User: Here are the two sequences to work from.
Target, a SpoIIAA-like protein from Neolewinella agarilytica (possibly one domain of it): MLIIDTSKDHIFRYVISGKLNAGDLTRYYCELEKQYQRKGRLAILVTVSAFRGYANPKALRVFLLNEYKLLSRVSHYAAVSDQSWFITAIRCLNFFLPHIRLRSFKPDQLAEAEDWLHKQTPGNSDTL
Starting binder, a 64-residue minibinder: SPEMRIVYALAAYIALMNGKFPPKFPKFVKYAKNKSAEEALEYLIDLVEKNFEEDEEEEELLKQ

Here is the predicted structure of the unmutated complex.
Amino acid sequence: MLIIDTSKDHIFRYVISGKLNAGDLTRYYCELEKQYQRKGRLAILVTVSAFRGYANPKALRVFLLNEYKLLSRVSHYAAVSDQSWFITAIRCLNFFLPHIRLRSFKPDQLAEAEDWLHKQTPGNSDTL
Amino acid sequence: SPEMRIVYALAAYIALMNGKFPPKFPKFVKYAKNKSAEEALEYLIDLVEKNFEEDEEEEELLKQ
């Protein structure tokens, strides 16, 4: 399951749970492209609950092809999760990709994650 | 290169998600050393697609 919310401000918010299929990911990357065209560098907030990966090889292909392009366009990425493998994956991404400010937060720290993104990207928060 | 760093990050993400990080990731790194980022990405995609469909059979062979 993938839920997207771009209606509040410049922060691209999404929630993932269960397994993601190719349709979910195609919709996700389409919305991210729209946000990038409107706002430039991406500030992303993901909320992860029982996330179990990808439904099939087609979904993985969509993910890999599009994420390769996306990760060069992200400036800030906040992850709210208590899943240990996902937190470890965020730490690995942070190690390889020093140009992105990647932070992980506990589920009860959603407000802290929001605050961190707003403080780090104030120019984009000036939304007109 | 920055592009190759992205490919390595994605490979690590996939390995952690599957719980097979040590055996699969070092093999990928050895292959990718002399490749462009785009070539390494295509290899990662092929590896992931094959392992997703053949994962049970390969694991069984490795256990023997």
Where on the target does the binder sit, and what holds it there?

Advisor: It covers a largely greasy surface. The target's helices supply L60, F63, L64, Y68, L71, W85, F86, A89, C92, L93 and F96, and its loops add Y54, A55, N56, L97 and P98. One charged residue, R61, stands near the edge. Two binder helices do the work. On helix 1, I6, L10, Y13, L16 and M17 lie against the target, with A9 close to the target's F96 and L97. On helix 3, L41, L44, I45, V48 and F52 add more hydrophobic contact, while E49 forms a salt bridge with the target's R61. Helix 2 stays clear of the surface. The structures and effects described here are likely, but they are a structural model's predictions and have not been verified by experiment.

User: The first trial makes two substitutions in the binder, R5L and L44T. How do they alter the interaction between binder and target?

Advisor: In the parent, R5 only grazes the target's F96, L97 and P98, while L44 rests against the target's L64. The interaction is predicted to be strongly diminished, so the parent stays as it was. The model no longer places the binder confidently, which leaves no new contacts to read. Swapping leucine for the smaller, more polar threonine probably weakens the greasy contact with L64, but the trial doesn't separate that from the loss of R5's charge.

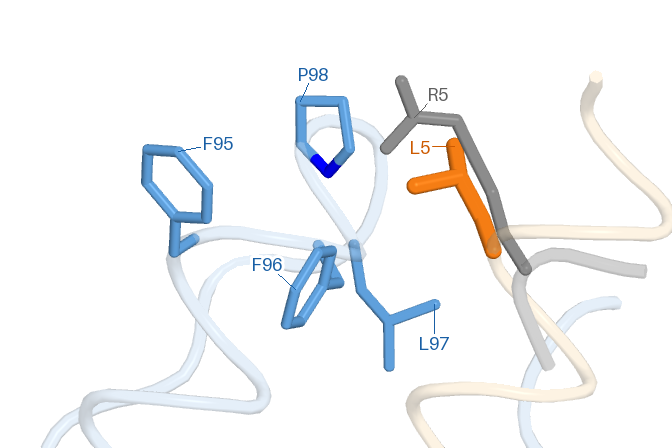
Close-up of the binder's R5L near the target's F95, F96, L97 and P98, with the old side chain in gray, the new one in orange and the target's residues in blue. The close-ups each come from a single predicted structure, whose polar contacts are dashed; the text goes by what most predictions agree on, which may be fewer bonds.

User: Next come R5E, Y8F and E49D together. What change in predicted affinity results?

Advisor: R5 makes the same glancing contact as before, Y8 lies against the target's F96, and E49 touches P57 and pairs with R61. Predicted affinity falls, and none of the three is kept. F8 still covers F96 and E5 still grazes it, but D49 loses the salt bridge and hardly reaches P57. Aspartate's shorter side chain may be the reason, though the three substitutions can't be told apart here.

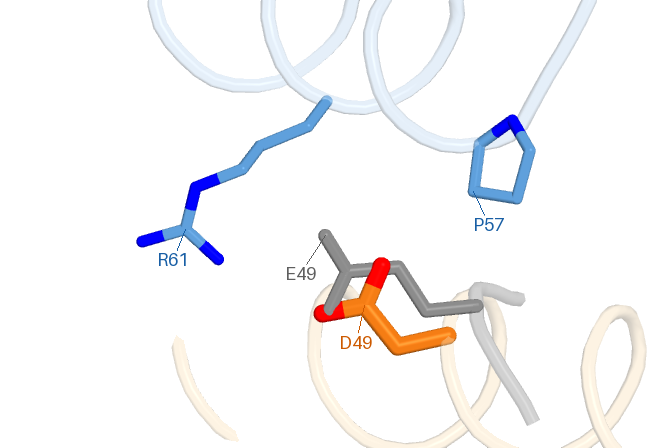
Close-up of the binder's E49D beside the target's P57 and R61.

User: Now a single substitution, V48A. Is the variant better, worse or the same as the parent for binding the target?

Advisor: V48 packs against the target's L60 and L64. The variant is predicted to be better, and V48A is carried forward into the new parent. That comes despite lighter contact, since A48 only skims the same two leucines. Perhaps valine is slightly too bulky for this spot and the smaller alanine lets the helix settle more comfortably.

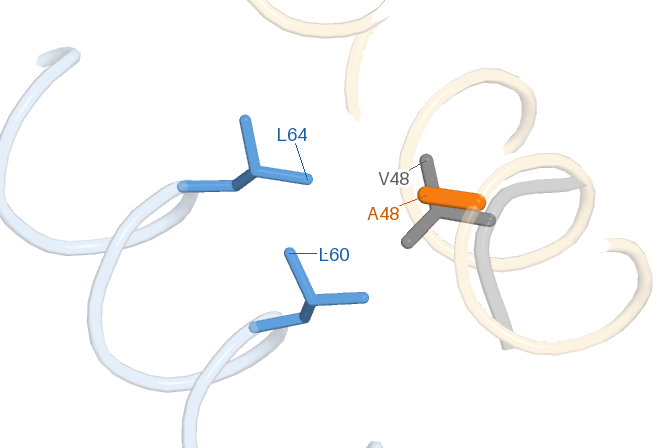
Close-up of the binder's V48A facing the target's L60 and L64.

User: From that parent, the next trial pairs L16A with A48V, which restores the original valine. How is the interaction altered?

Advisor: L16 reaches the target's T88, A89 and C92, while A48 lightly touches L60 and L64. The interaction is predicted to be diminished, so L16 and A48 both stay. A16 keeps only the contact with A89, and V48 packs on L60. Losing most of leucine's hydrophobic surface is a likely cost, and the valine may add its own, but the pair was tried only together.

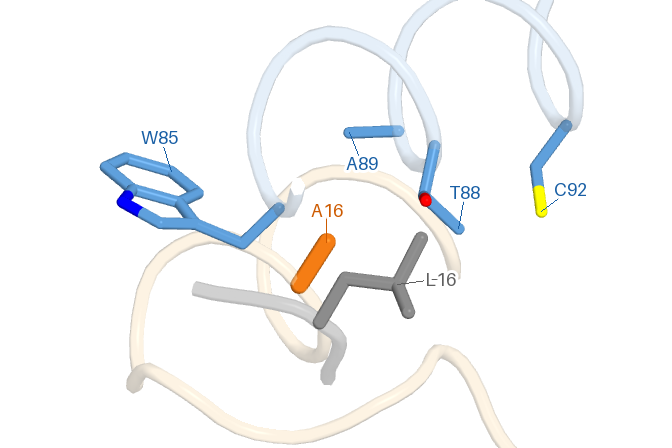
Close-up of the binder's L16A near the target's W85, T88, A89 and C92.

User: Then Y8W, L10Y and I45L go in at once. What happens to predicted affinity?

Advisor: All three old residues are in contact: Y8 with the target's F96, L10 with F63, L64, E67 and Y68, and I45 with R61, L64 and L65. Predicted affinity falls sharply, and the parent is unchanged. The binder loses its confident placement, so the new side chains can't be assigned contacts. Two of the substitutions bring in larger aromatic rings, which may not fit a closely packed helix, but this trial alone can't say which one does the harm.

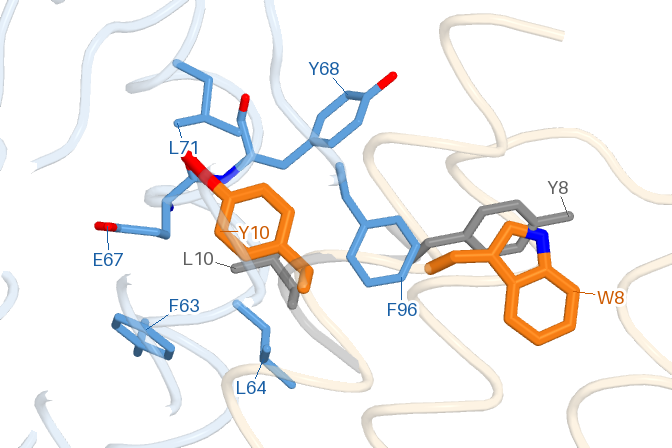
Close-up of the binder's L10Y and Y8W near the target's F63, L64, E67, Y68, L71 and F96.

User: What about I6K, Y8H and I45F? Is that variant better, worse or the same as the parent?

Advisor: I6 nestles against the target's Y68, L71 and S72, with Y8 on F96 and I45 on R61, L64 and L65. The variant is predicted to be worse, and it is set aside. Yet it gains polar contacts: K6 hydrogen-bonds to S72 and to the backbone of Y68, and R5 to the backbone of F96. H8 stays on F96, and F45 shifts toward P57 and L60. Against those gains, E49 loses its salt bridge with R61, which may be part of the cost. The three substitutions remain entangled.

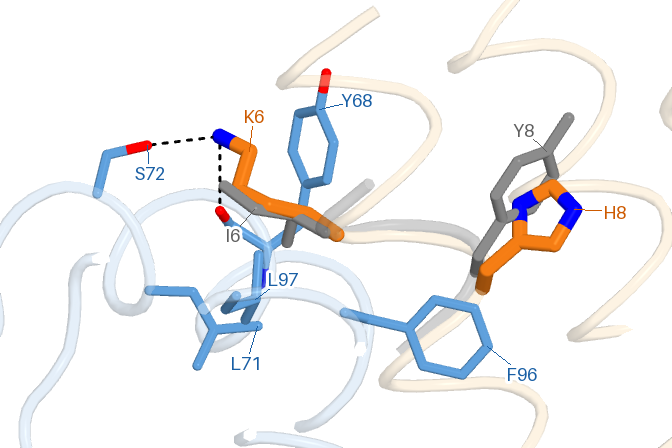
Close-up of the binder's I6K and Y8H near the target's Y68, L71, S72, F96 and L97.

User: The next set is Y13F, I14V and P23K. How does it alter the interaction?

Advisor: Y13 hydrogen-bonds to the target's Y54 and also touches F63 and W85. I14 rests on L64, and P23, on helix 2, has no steady contact. The interaction is predicted to be enhanced, and all three substitutions join the parent. F13 gives up the hydrogen bond and Y54, but packs among F63, W85, F86 and A89. V14 keeps L64, and K23 still touches nothing. A ring without a hydroxyl plausibly suits such greasy surroundings, although the gain belongs to the set, not to F13 alone.

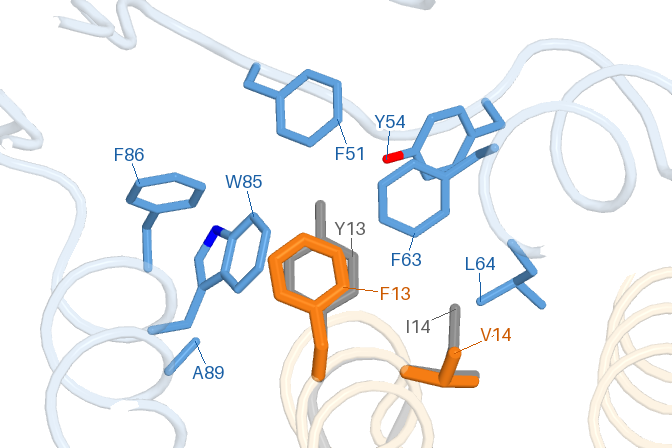
Close-up of the binder's Y13F and I14V near the target's F51, Y54, F63, L64, W85, F86 and A89.

User: On this parent, what does the combination M17Q, K20R and D46K do to predicted affinity?

Advisor: M17 lies on the target's Y54 and W85, K20 touches nothing steadily, and D46 has a salt bridge with R61. Predicted affinity holds roughly steady, so the parent is kept. Q17 holds on to Y54 and W85, adds F51 and hydrogen-bonds to Y54. R20 remains out of reach. K46 loses the salt bridge, as expected when a positive charge faces another positive charge. The gain at 17 may offset the loss at 46, but that is only a guess.

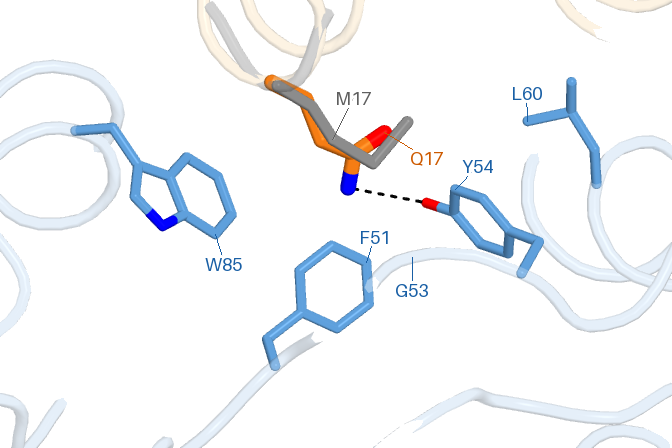
Close-up of the binder's M17Q near the target's F51, G53, Y54, L60 and W85.

User: Now K20S and L62A, one on helix 2 and one late in helix 3. Better, worse or the same?

Advisor: Neither K20 nor L62 has a steady contact with the target. The variant is predicted to be better, and both substitutions are carried forward. S20 and A62 don't touch the target either, so the contacts don't explain the improvement. Any benefit would have to be indirect, and the trial doesn't show which substitution brings it.

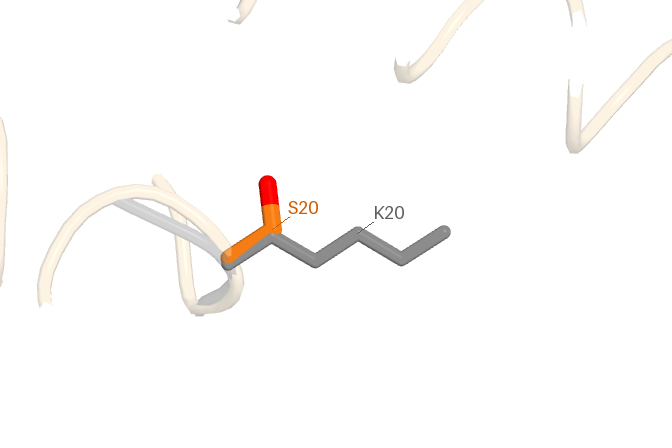
Close-up of the binder's K20S, with no target residue close enough to be drawn.

User: Next, A9K by itself. How does that alter the interaction?

Advisor: A9 sits against the target's F96 and L97. The interaction is predicted to be strongly diminished, and alanine stays. K9 touches L93 and L97 but leaves F96, and its neighbours suffer too: I6 loses L97, Y8 loses F96 and F13 loses W85. A long, charged side chain is probably a poor match for a tight hydrophobic spot. Because this is a single substitution, the effect belongs to position 9.

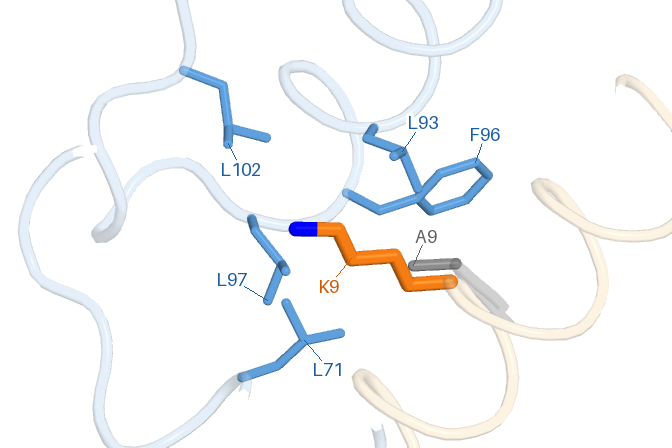
Close-up of the binder's A9K near the target's L71, L93, F96, L97 and L102.

User: And A9Y with L41W? What change in predicted affinity follows?

Advisor: A9 has the contacts just described, and L41 packs on the target's Y68. Predicted affinity drops sharply, so neither is kept. The binder again has no reliable placement, and the new contacts are unknown. Both substitutions add a lot of bulk. Crowding at position 9 would fit the previous trial, but W41 can't be cleared of blame.

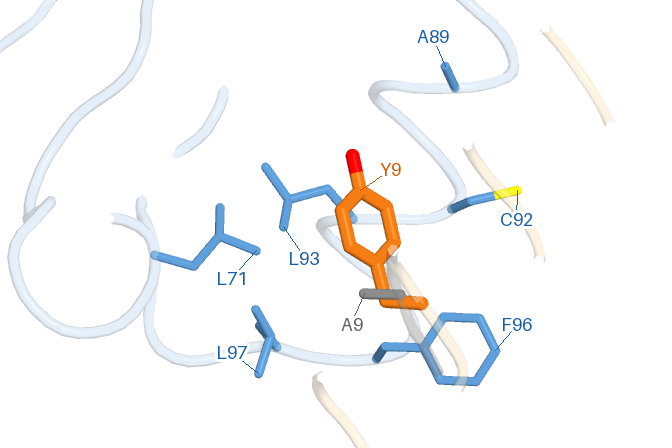
Close-up of the binder's A9Y near the target's L71, A89, C92, L93, F96 and L97.

User: Then E3S, E49L and F52I together. Is this better, worse or the same as the parent?

Advisor: E3 touches the target's Y68. E49 packs on P57 and R61 and forms the salt bridge, while F52 covers Y54, A55, N56 and P57. The variant is predicted to be worse, and the parent stands. S3 keeps Y68, and L49 finds P57 and L60, but R61 loses its salt bridges to both E49 and D46. I52 only brushes P57 and L60. Trading an acid for a neutral side chain beside an arginine is a likely penalty, and the smaller I52 may add another.

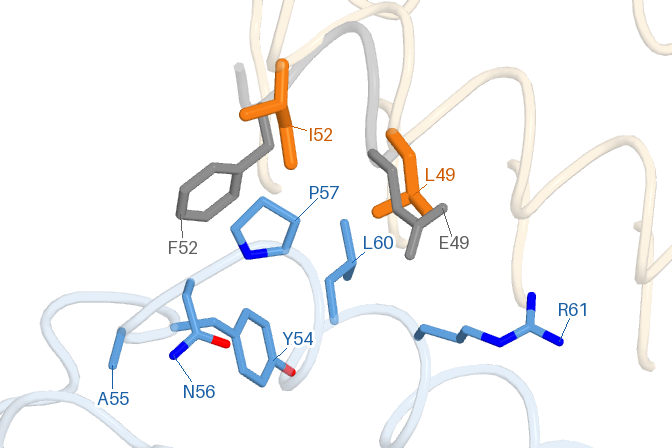
Close-up of the binder's F52I and E49L near the target's Y54, A55, N56, P57, L60 and R61.

User: What about A9M, L10V and I45Y? How do they alter the interaction?

Advisor: A9 touches the target's F96 and L97, L10 packs on L64, E67, Y68 and L71, and I45 on R61, L64 and L65. The interaction is predicted to be strongly diminished, and all three are dropped. No trustworthy arrangement of the complex remains. M9 is uncharged but still much larger than alanine, so size may matter at that position as well as charge. The other two changes could contribute equally.

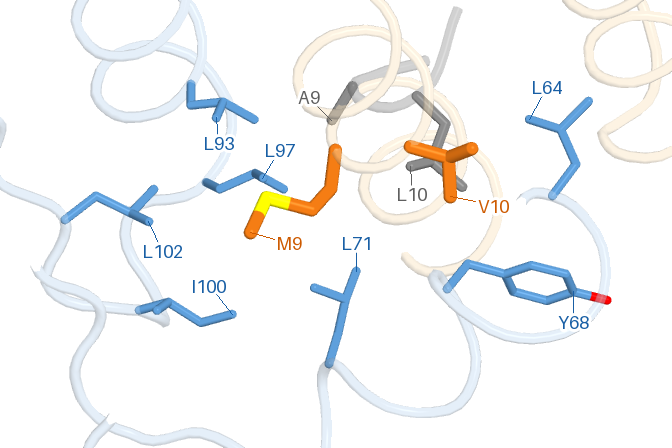
Close-up of the binder's L10V and A9M near the target's L64, Y68, L71, L93, L97, I100 and L102.

User: Next, I6M and A9F. What happens to predicted affinity?

Advisor: I6 contacts the target's Y68, L71, S72 and L97, and A9 contacts F96 and L97. Predicted affinity falls by a large margin, and the parent is retained. This time the binder stays in place. M6 swaps S72 for E67, F9 reaches C92, L93 and F96, and L10 gains F63, while L16 loses C92. The extra contact evidently doesn't pay. Crowding from the large ring at position 9 is a plausible cause, with I6M's share unknown.

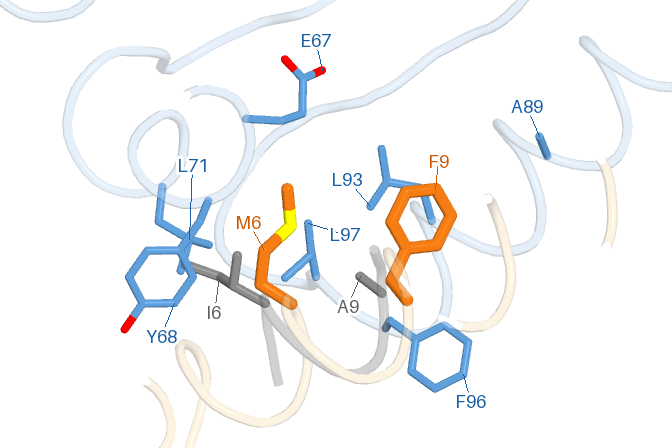
Close-up of the binder's I6M and A9F near the target's E67, Y68, L71, A89, L93, F96 and L97.

User: Now L10Y alone. Better, worse or the same?

Advisor: L10 is surrounded by the target's L64, E67, Y68 and L71. The variant is predicted to be much worse, so leucine remains. The confident placement disappears, as it did when L10Y came with two other substitutions. Here nothing else changes, so L10Y alone is enough to cause the predicted loss. Tyrosine's larger, partly polar side chain probably doesn't suit the space leucine fills.

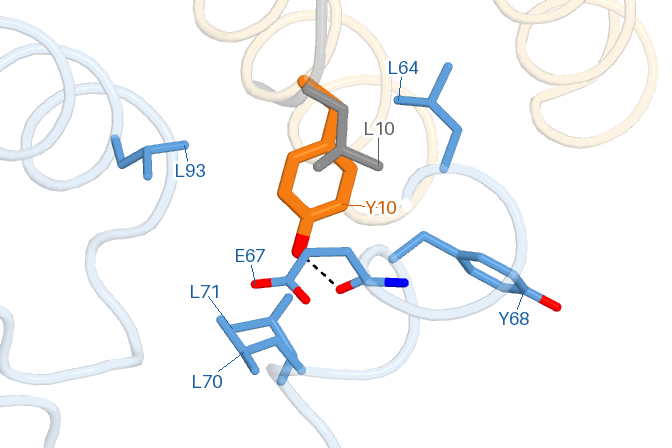
Close-up of the binder's L10Y near the target's L64, E67, Y68, L70, L71 and L93.

User: And M17Q alone, on the current parent. How does it alter the interaction?

Advisor: M17 packs on the target's Y54 and W85. The interaction is predicted to be essentially unaltered, and methionine is kept. Q17 again holds both residues, adds F51 and hydrogen-bonds to Y54, while F52 loses A55. The new polar contact may simply make up for the lost hydrophobic character.

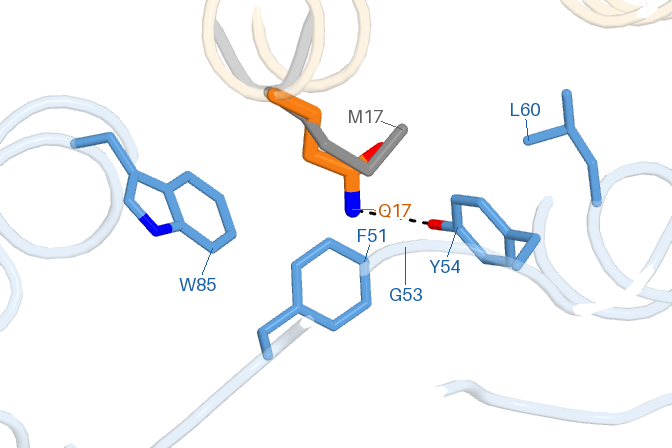
Close-up of the binder's M17Q near the target's F51, G53, Y54, L60 and W85.

User: Which design stands as the best overall, and what sets it apart from the start?

Advisor: It is the parent from the K20S and L62A trial, which carries V48A, Y13F, I14V, P23K, K20S and L62A. It is predicted to bind far better than the starting design.
Best design: SPEMRIVYALAAFVALMNGSFPKKFPKFVKYAKNKSAEEALEYLIDLAEKNFEEDEEEEELAKQ

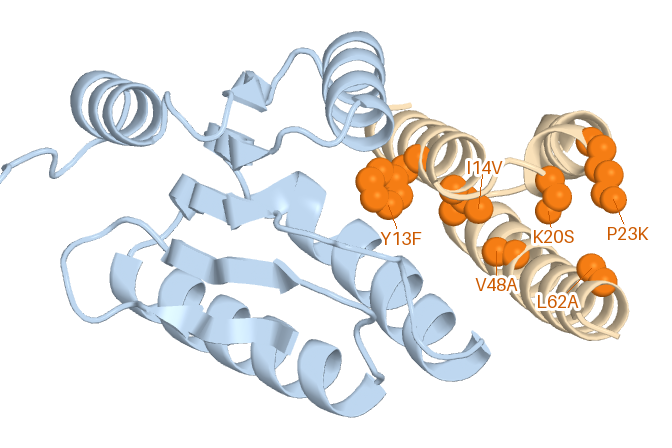
The whole final complex, with the target in pale blue, the binder in pale orange and the side chains that differ from the start as orange spheres.

User: So what does this target want from a binder?

Advisor: The predictions favor a hydrophobic helix 1 whose side chains are closely matched in size. Position 10 wants leucine, since tyrosine alone undoes the predicted complex. Position 9 wants something as small as alanine: lysine alone is very costly, and every trial with tyrosine, methionine or phenylalanine there also does far worse, though in company. Phenylalanine at 13 suits the pocket formed by the target's F63, W85, F86 and A89, with the caveat that it arrived in a set. Leucine at 16 and isoleucine at 6 look worth keeping, on less isolated evidence. Position 17 is tolerant, accepting methionine or glutamine.

On helix 3, alanine at 48 is favored over valine. An acid at 49, preferably glutamate, suits the target's R61; aspartate and leucine there both appear in weaker variants, though never alone. Phenylalanine at 52 covers the target's Y54 to P57 better than isoleucine does. Isoleucine at 45 is the safest choice so far, as every set that replaces it does worse.

What to avoid is bulk or charge at position 9, a tyrosine at position 10, and the assumption that more contacts mean tighter binding. V48A touches less and is predicted to be better, while the I6M and A9F pair reaches new residues and is predicted to be much worse. Positions away from the interface can matter too, as K20S and L62A suggest, for reasons the contacts don't reveal.